Client: The target is YigP, a gammaproteobacterial protein clustered with ubiquinone biosynthetic genes, or possibly one domain of it.

Target sequence: MPFTPLVTAGIETALNTFLWRDKALKPARQRLLGKVLRVQLQDFATPVVLVFSERQVDVLSAWDGEADCTVITRLSVLPKLRNRQQLTALIRSGDLEVQGDLQVVQNMSPCATWQSLIPLNCWRPIPGDIVGRRRR

Starting minibinder: MKYSEKELRYNRNFRDFVREAGKRGFDASILSLEYALFVLKPEAFPPKKRRILEEIFREFEKFRERREREEQ

Consultant: The structures are models, and every effect on binding is predicted from them rather than measured.

Client: Glu7Tyr in the binder would impair recognition of the target. True?

Consultant: True, predicted recognition suffers badly. Glu7, in the binder's first helix, hydrogen-bonds to target Thr8 and Ser61 and lies against Leu60. The variant has no reliable modelled pose, but a bulky ring probably cannot reproduce the carboxylate's hydrogen bonds.

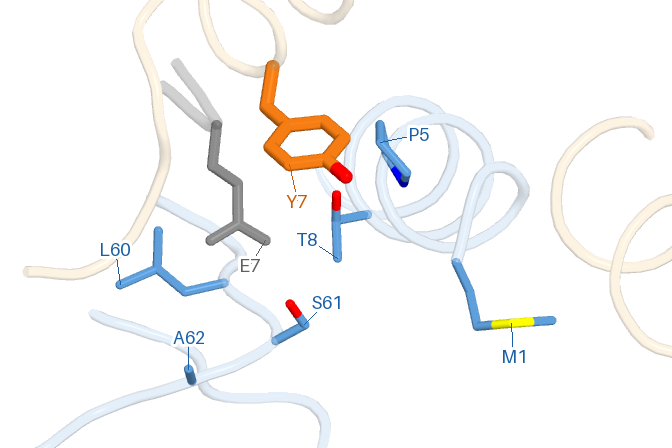
Glu7Tyr near target Thr8, Leu60 and Ser61, with the old side chain gray, the new one orange and target residues blue. Only one of the repeated predictions is pictured each time, with dashes for its possible hydrogen bonds; some don't hold up in repeat predictions, and the text doesn't count them.

Client: True or false: Phe26Trp + Leu33Gln binds less tightly than the template, our best design so far.

Consultant: True, it is predicted to bind less tightly. Binder Phe26, in a loop, rests on target Ile126, and Leu33, in the second helix, on target Ile118. Either a larger ring or a polar amide could disturb these hydrophobic contacts, but the pose is uncertain and neither mutation can be singled out.

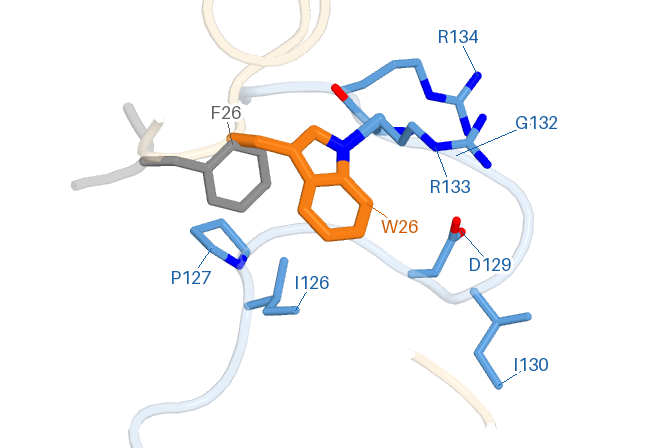
Phe26Trp near target Ile126, Pro127 and Ile130.

Client: Does Lys49Trp bind more tightly or more loosely than the template?

Consultant: Neither; predicted binding is about the same. This position in the binder's third helix trades contact with target Trp123 for Arg124 and Pro125. Binder Ala36 gains target Val7, while binder Asp27 and Ser29 lose their polar links to target Arg21. The gains and losses may cancel, and the template stays.

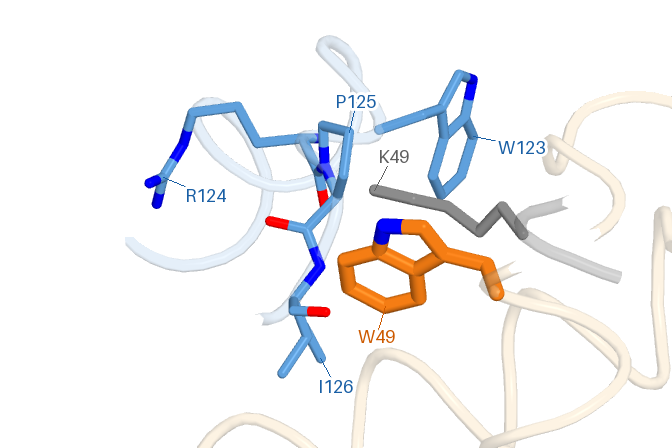
Lys49Trp beside target Trp123, Arg124 and Pro125.

Client: Does Asn13Tyr + Phe26Tyr give the target a stronger partner?

Consultant: No, a weaker one is predicted, with no dependable pose. Binder Asn13, in the first helix, has no lasting target contact, while Phe26 gains a hydroxyl where it met target Ile126. Both variants that enlarge Phe26 fare worse, but each carries another mutation, so the cause remains open.

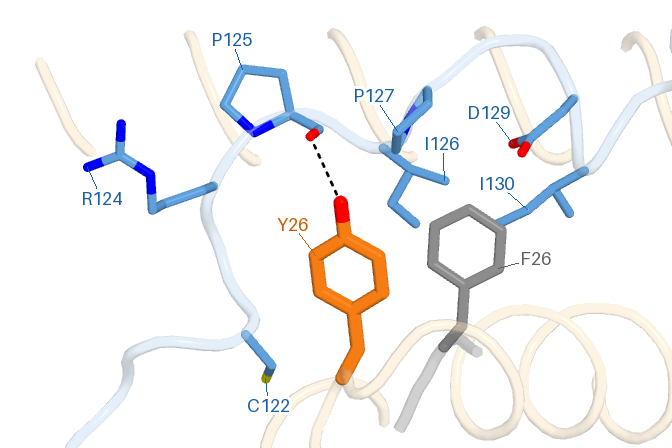
Phe26Tyr near target Pro125, Ile126 and Ile130.

Client: Tyr35Phe + Lys41Arg would impair recognition. True?

Consultant: Not true; predicted recognition improves, and this becomes the template. In the binder's second helix, Tyr35 only grazes target Leu6, and Phe35 makes no steady contact. In the following loop, Arg41 reaches target Leu75, whereas lysine had no regular partner. Binder Leu31 loses target Ile126. Arginine's longer reach may help, though the two mutations share the credit.

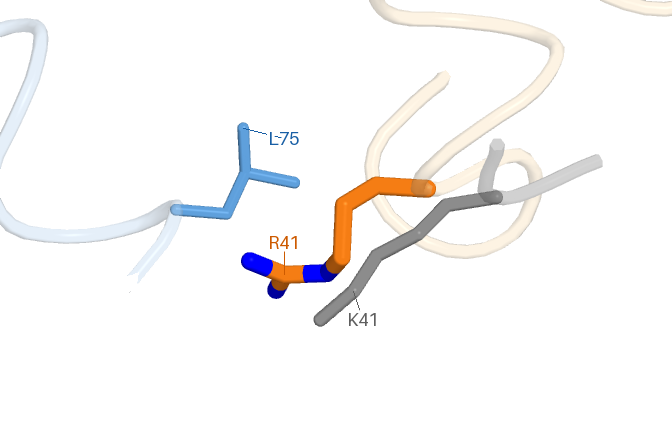
Lys41Arg beside target Leu75.

Client: True or false: Leu40Gly binds less tightly than the template.

Consultant: True, far less tightly by prediction. Leu40, at the end of the binder's second helix, sits against target Val7, Phe44 and Leu75. The variant cannot be placed with confidence; presumably glycine leaves that hydrophobic patch unfilled.

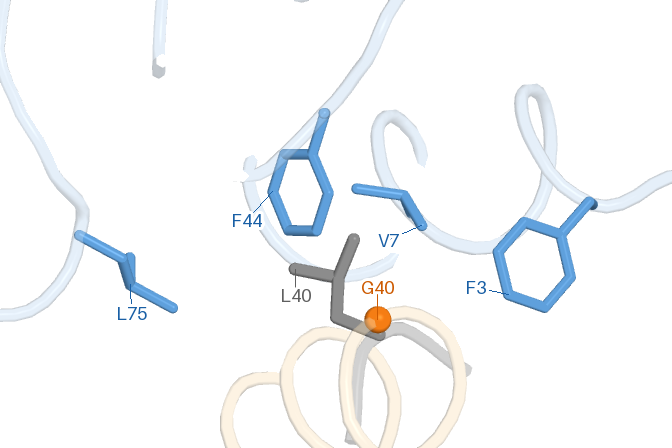
Leu40Gly among target Phe3, Val7, Phe44 and Leu75.

Client: Is Asn11Leu + Val39Gly tighter or looser than the template?

Consultant: Much looser in the prediction, and its pose is unresolved. Asn11, in the binder's first helix, hydrogen-bonds to target Glu12 and the Val59 backbone, which a leucine side chain cannot do. Val39, in the second helix, covers target Phe3, Leu6 and Val7; glycine removes that side chain and may loosen the helix. Either could be responsible.

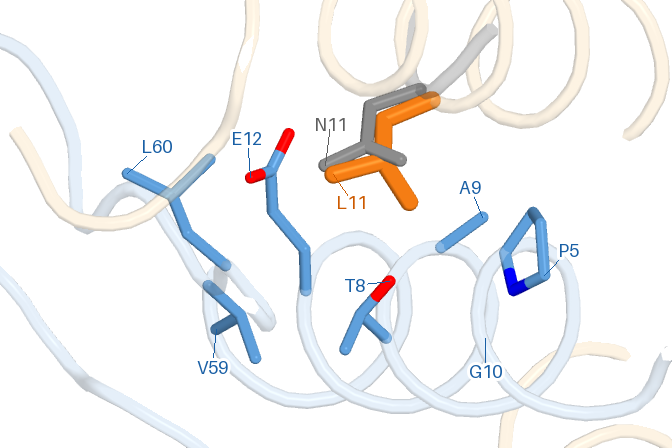
Asn11Leu, overlaid on the template's pose, near target Ala9, Glu12 and Val59.

Client: Does Ala36Thr make a stronger partner?

Consultant: No, the models suggest a weaker one. Ala36, in the binder's second helix, fits against target Val7 and Gly10. Threonine meets target Ile11 instead, and binder Arg24 and Ser29 lose target Ile130 and Thr17, respectively. A branched side chain seems too bulky where the helices approach so closely.

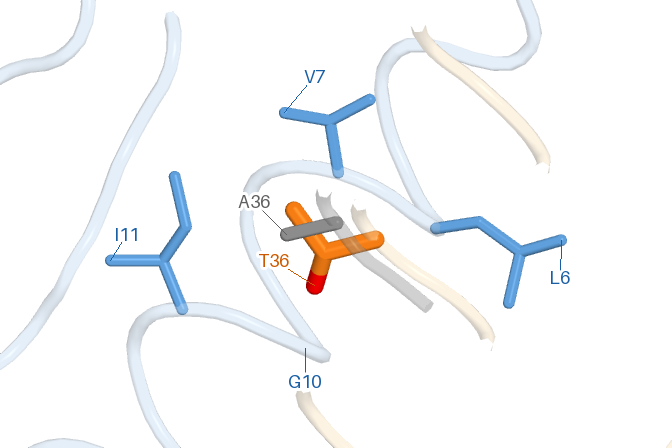
Ala36Thr facing target Val7, Gly10 and Ile11.

Client: Leu40Ser would impair recognition. True?

Consultant: True, predicted recognition falls sharply, and no trustworthy pose emerges. Serine is short and polar, a poor match for target Val7, Phe44 and Leu75. Together with the glycine result, this suggests the site needs a substantial hydrophobic side chain.

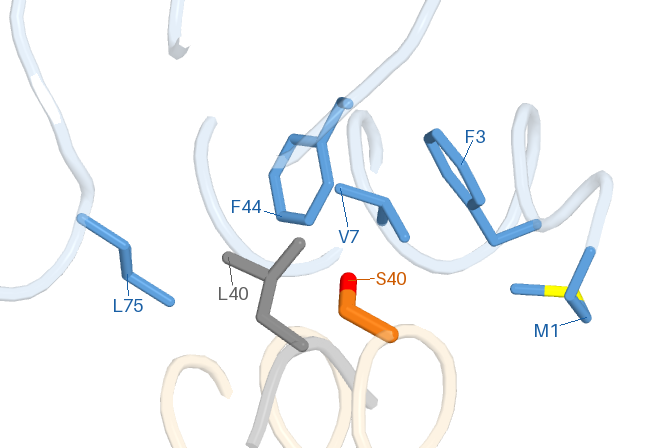
Leu40Ser near target Val7, Phe44 and Leu75.

Client: True or false: Tyr3Trp + Phe14Ser binds less tightly than the template.

Consultant: True, computed binding is far weaker, with the pose in doubt. Tyr3, in the binder's opening loop, hydrogen-bonds to target Asp58 and touches Leu60 and Trp63. Phe14, in the first helix, spreads over target Leu6, Ala9, Gly10 and Thr13. The variant gives up both the hydroxyl and that broad cover, and their effects cannot be separated.

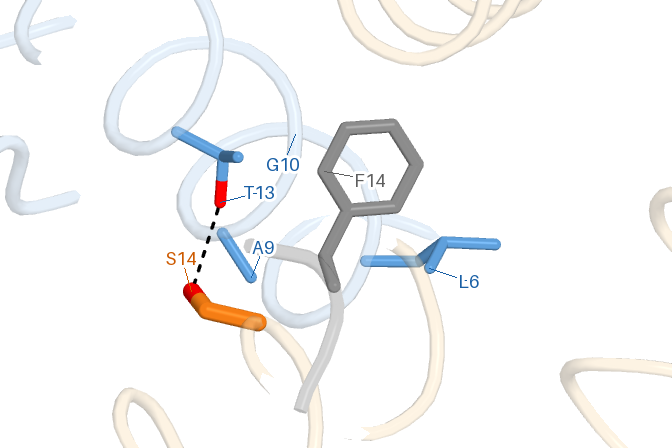
Phe14Ser opposite target Leu6, Ala9, Gly10 and Thr13.

Client: Does Leu33Arg bind more tightly or more loosely?

Consultant: More loosely, the prediction says. Binder Leu33 nestles against target Trp114 and Ile118. Arginine's placement is uncertain, but a charge probably suits this greasy surface poorly. That would also fit the earlier variant carrying polar glutamine here.

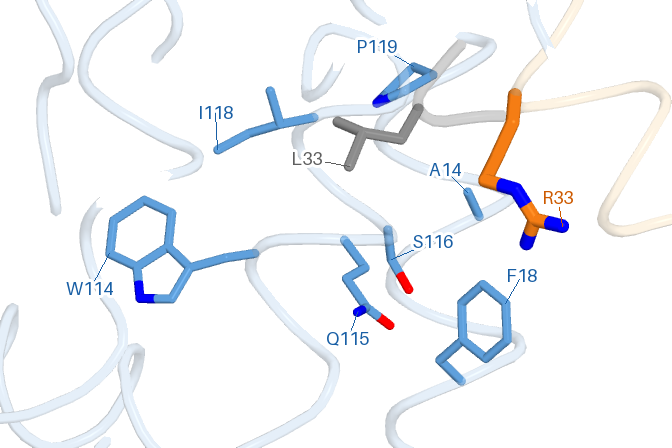
Leu33Arg near target Phe18, Trp114 and Ile118.

Client: Does Val39Ala give the target a stronger partner?

Consultant: Yes, a stronger one is predicted, and it becomes the template. Binder Ala39 keeps target Leu6 but gives up Phe3 and Val7, and the pose shifts. Binder Glu7 gains a hydrogen bond to the target's Ala62 backbone, while binder Phe35 and Leu37 reach target Leu6 and Cys122, respectively. Binder Arg24 and Phe26 lose their contacts around target Ile126 and Ile130. Alanine may let the helix settle better while, unlike glycine, keeping a methyl group and favoring helical structure.

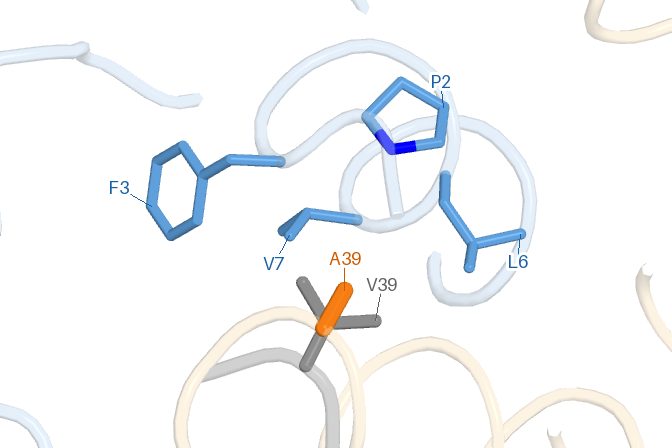
Val39Ala beside target Phe3, Leu6 and Val7.

Client: Ser29Gly would impair recognition. True?

Consultant: Not true; recognition is expected to improve, so the mutation is kept. Ser29, early in the binder's second helix, leans on target Thr17, while glycine just brushes Ala14, Thr17 and Phe18. Binder Ala39 and Phe57 pick up target Val7 and Phe3, respectively, though binder Val18, Leu40 and Phe45 each lose some contact. Removing the side chain may ease the fit, but the contacts do not clearly explain the gain.

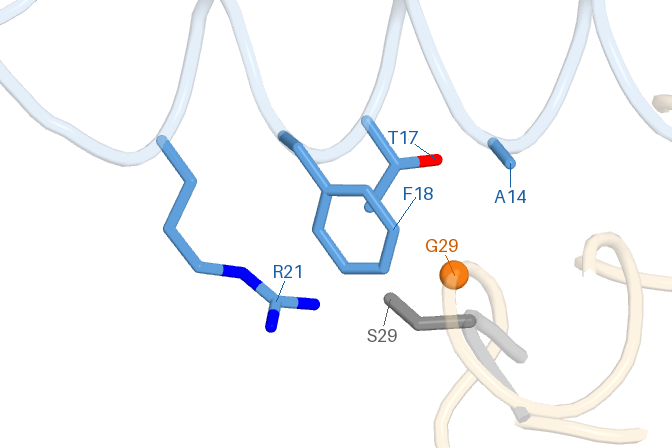
Ser29Gly near target Ala14, Thr17 and Phe18.

Client: True or false: Phe57Leu binds less tightly than the template.

Consultant: False; predicted binding is roughly equal, and Phe57 stays. In the binder's third helix, leucine keeps target Leu6 but loses Phe3, and binder Leu37 slips off target Cys122. A smaller hydrophobic side chain appears sufficient here.

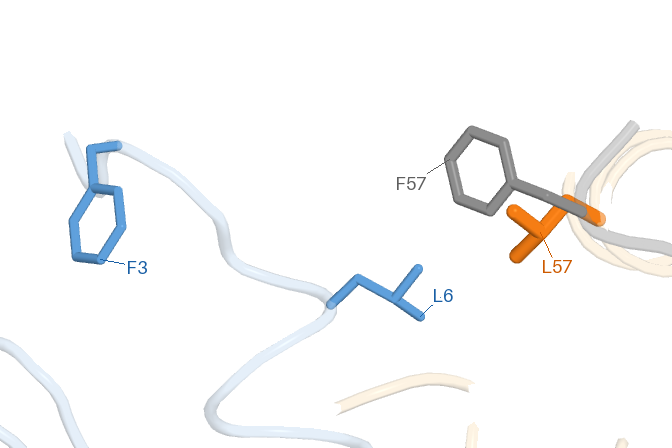
Phe57Leu beside target Phe3 and Leu6.

Client: Is Leu37Ile + Ile56Leu tighter or looser than the template?

Consultant: Tighter by prediction, and both mutations carry forward. In the binder's second helix, Ile37 keeps target Cys122 and adds Ile118. Position 56, in the third helix, has no steady contact before or after. Binder Lys2 gains a backbone hydrogen bond with target Asp64, and binder Tyr10 reaches target Leu6. Binder Tyr3 loses target Asp58 and Leu60, and binder Ala36 loses target Val7. Isoleucine's branching may fit better, but neither mutation appears alone.

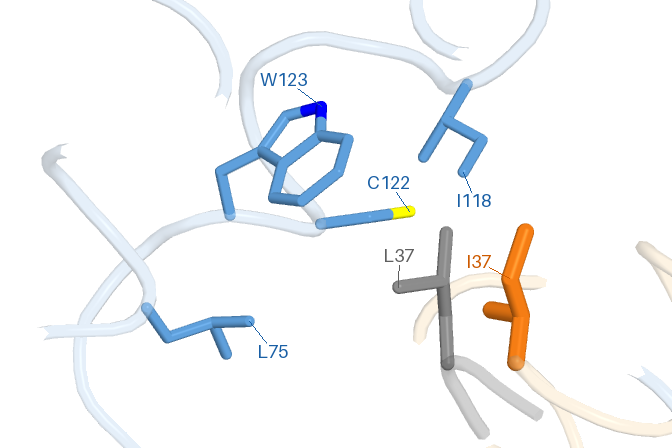
Leu37Ile near target Ile118, Cys122 and Trp123.

Client: Does Phe14Gln make a stronger partner?

Consultant: No, a much weaker one is predicted. Binder Gln14 keeps target Ala9 and hydrogen-bonds to the Gly10 backbone, but loses the ring's packing on Leu6, Gly10 and Thr13. Binder Lys2 also lets go of target Trp63, Asp64 and Gly65, despite some gains elsewhere. A hydrogen bond apparently cannot replace broad nonpolar cover, consistent with the earlier Phe14Ser variant.

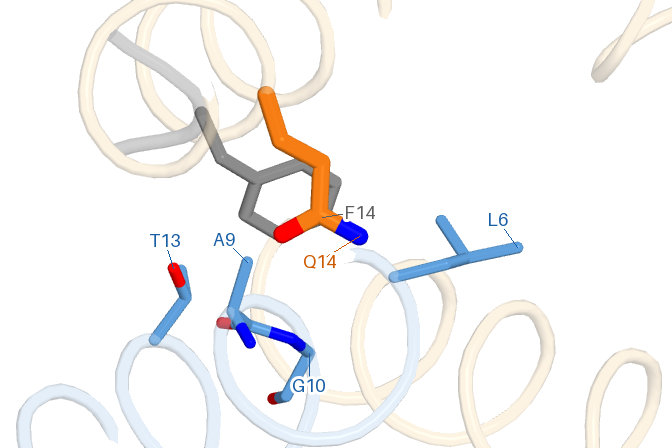
Phe14Gln against target Leu6, Ala9, Gly10 and Thr13.

Client: Which design is best overall?

Consultant: The one carrying Ser29Gly + Tyr35Phe + Leu37Ile + Val39Ala + Lys41Arg + Ile56Leu. It is predicted to bind far better than the start, with a confidently modelled interface.

Final sequence: MKYSEKELRYNRNFRDFVREAGKRGFDAGILSLEFAIFALRPEAFPPKKRRILEELFREFEKFRERREREEQ

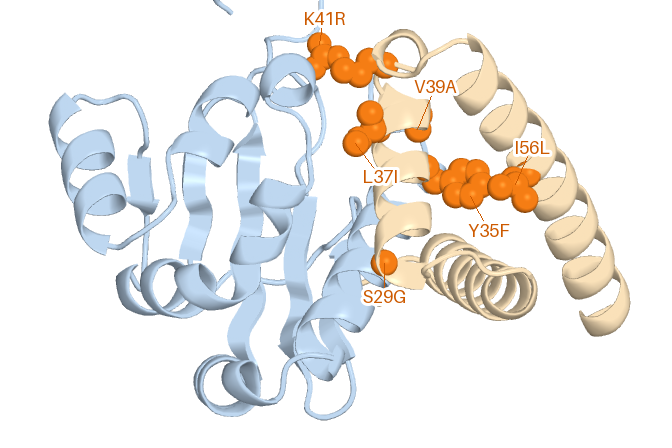
The final complex, with the target pale blue, the binder pale orange and side chains that differ from the start as orange spheres.

Client: What does this target want from a binder?

Consultant: The predictions favor hydrophobic cover on and around the target helix running from Pro5 to Phe18. Binder Phe14 lays a ring across target Ala9 and Gly10, Leu40 fills the patch at target Phe3, Val7 and Phe44, and Leu33 and Ile37 meet the surface around target Ile118. Close approaches favor small binder residues: Gly29, Ala36 and Ala39.

They also favor keeping polar anchors, especially binder Glu7 at target Ser61 and Ala62. In the final model, binder Asn11 bonds to target Glu12 and Val59, and binder Asp27 pairs with target Arg21, though neither is mutated alone. Binder Arg41 bonds to the target backbone at Cys122, Arg124 and Pro125, despite Arg124's like charge.

Binder positions 49 and 57 tolerate the replacements tried. The models argue against polar or charged residues at binder positions 14, 33 and 40, glycine at 40, extra bulk at 36, and tyrosine in place of Glu7.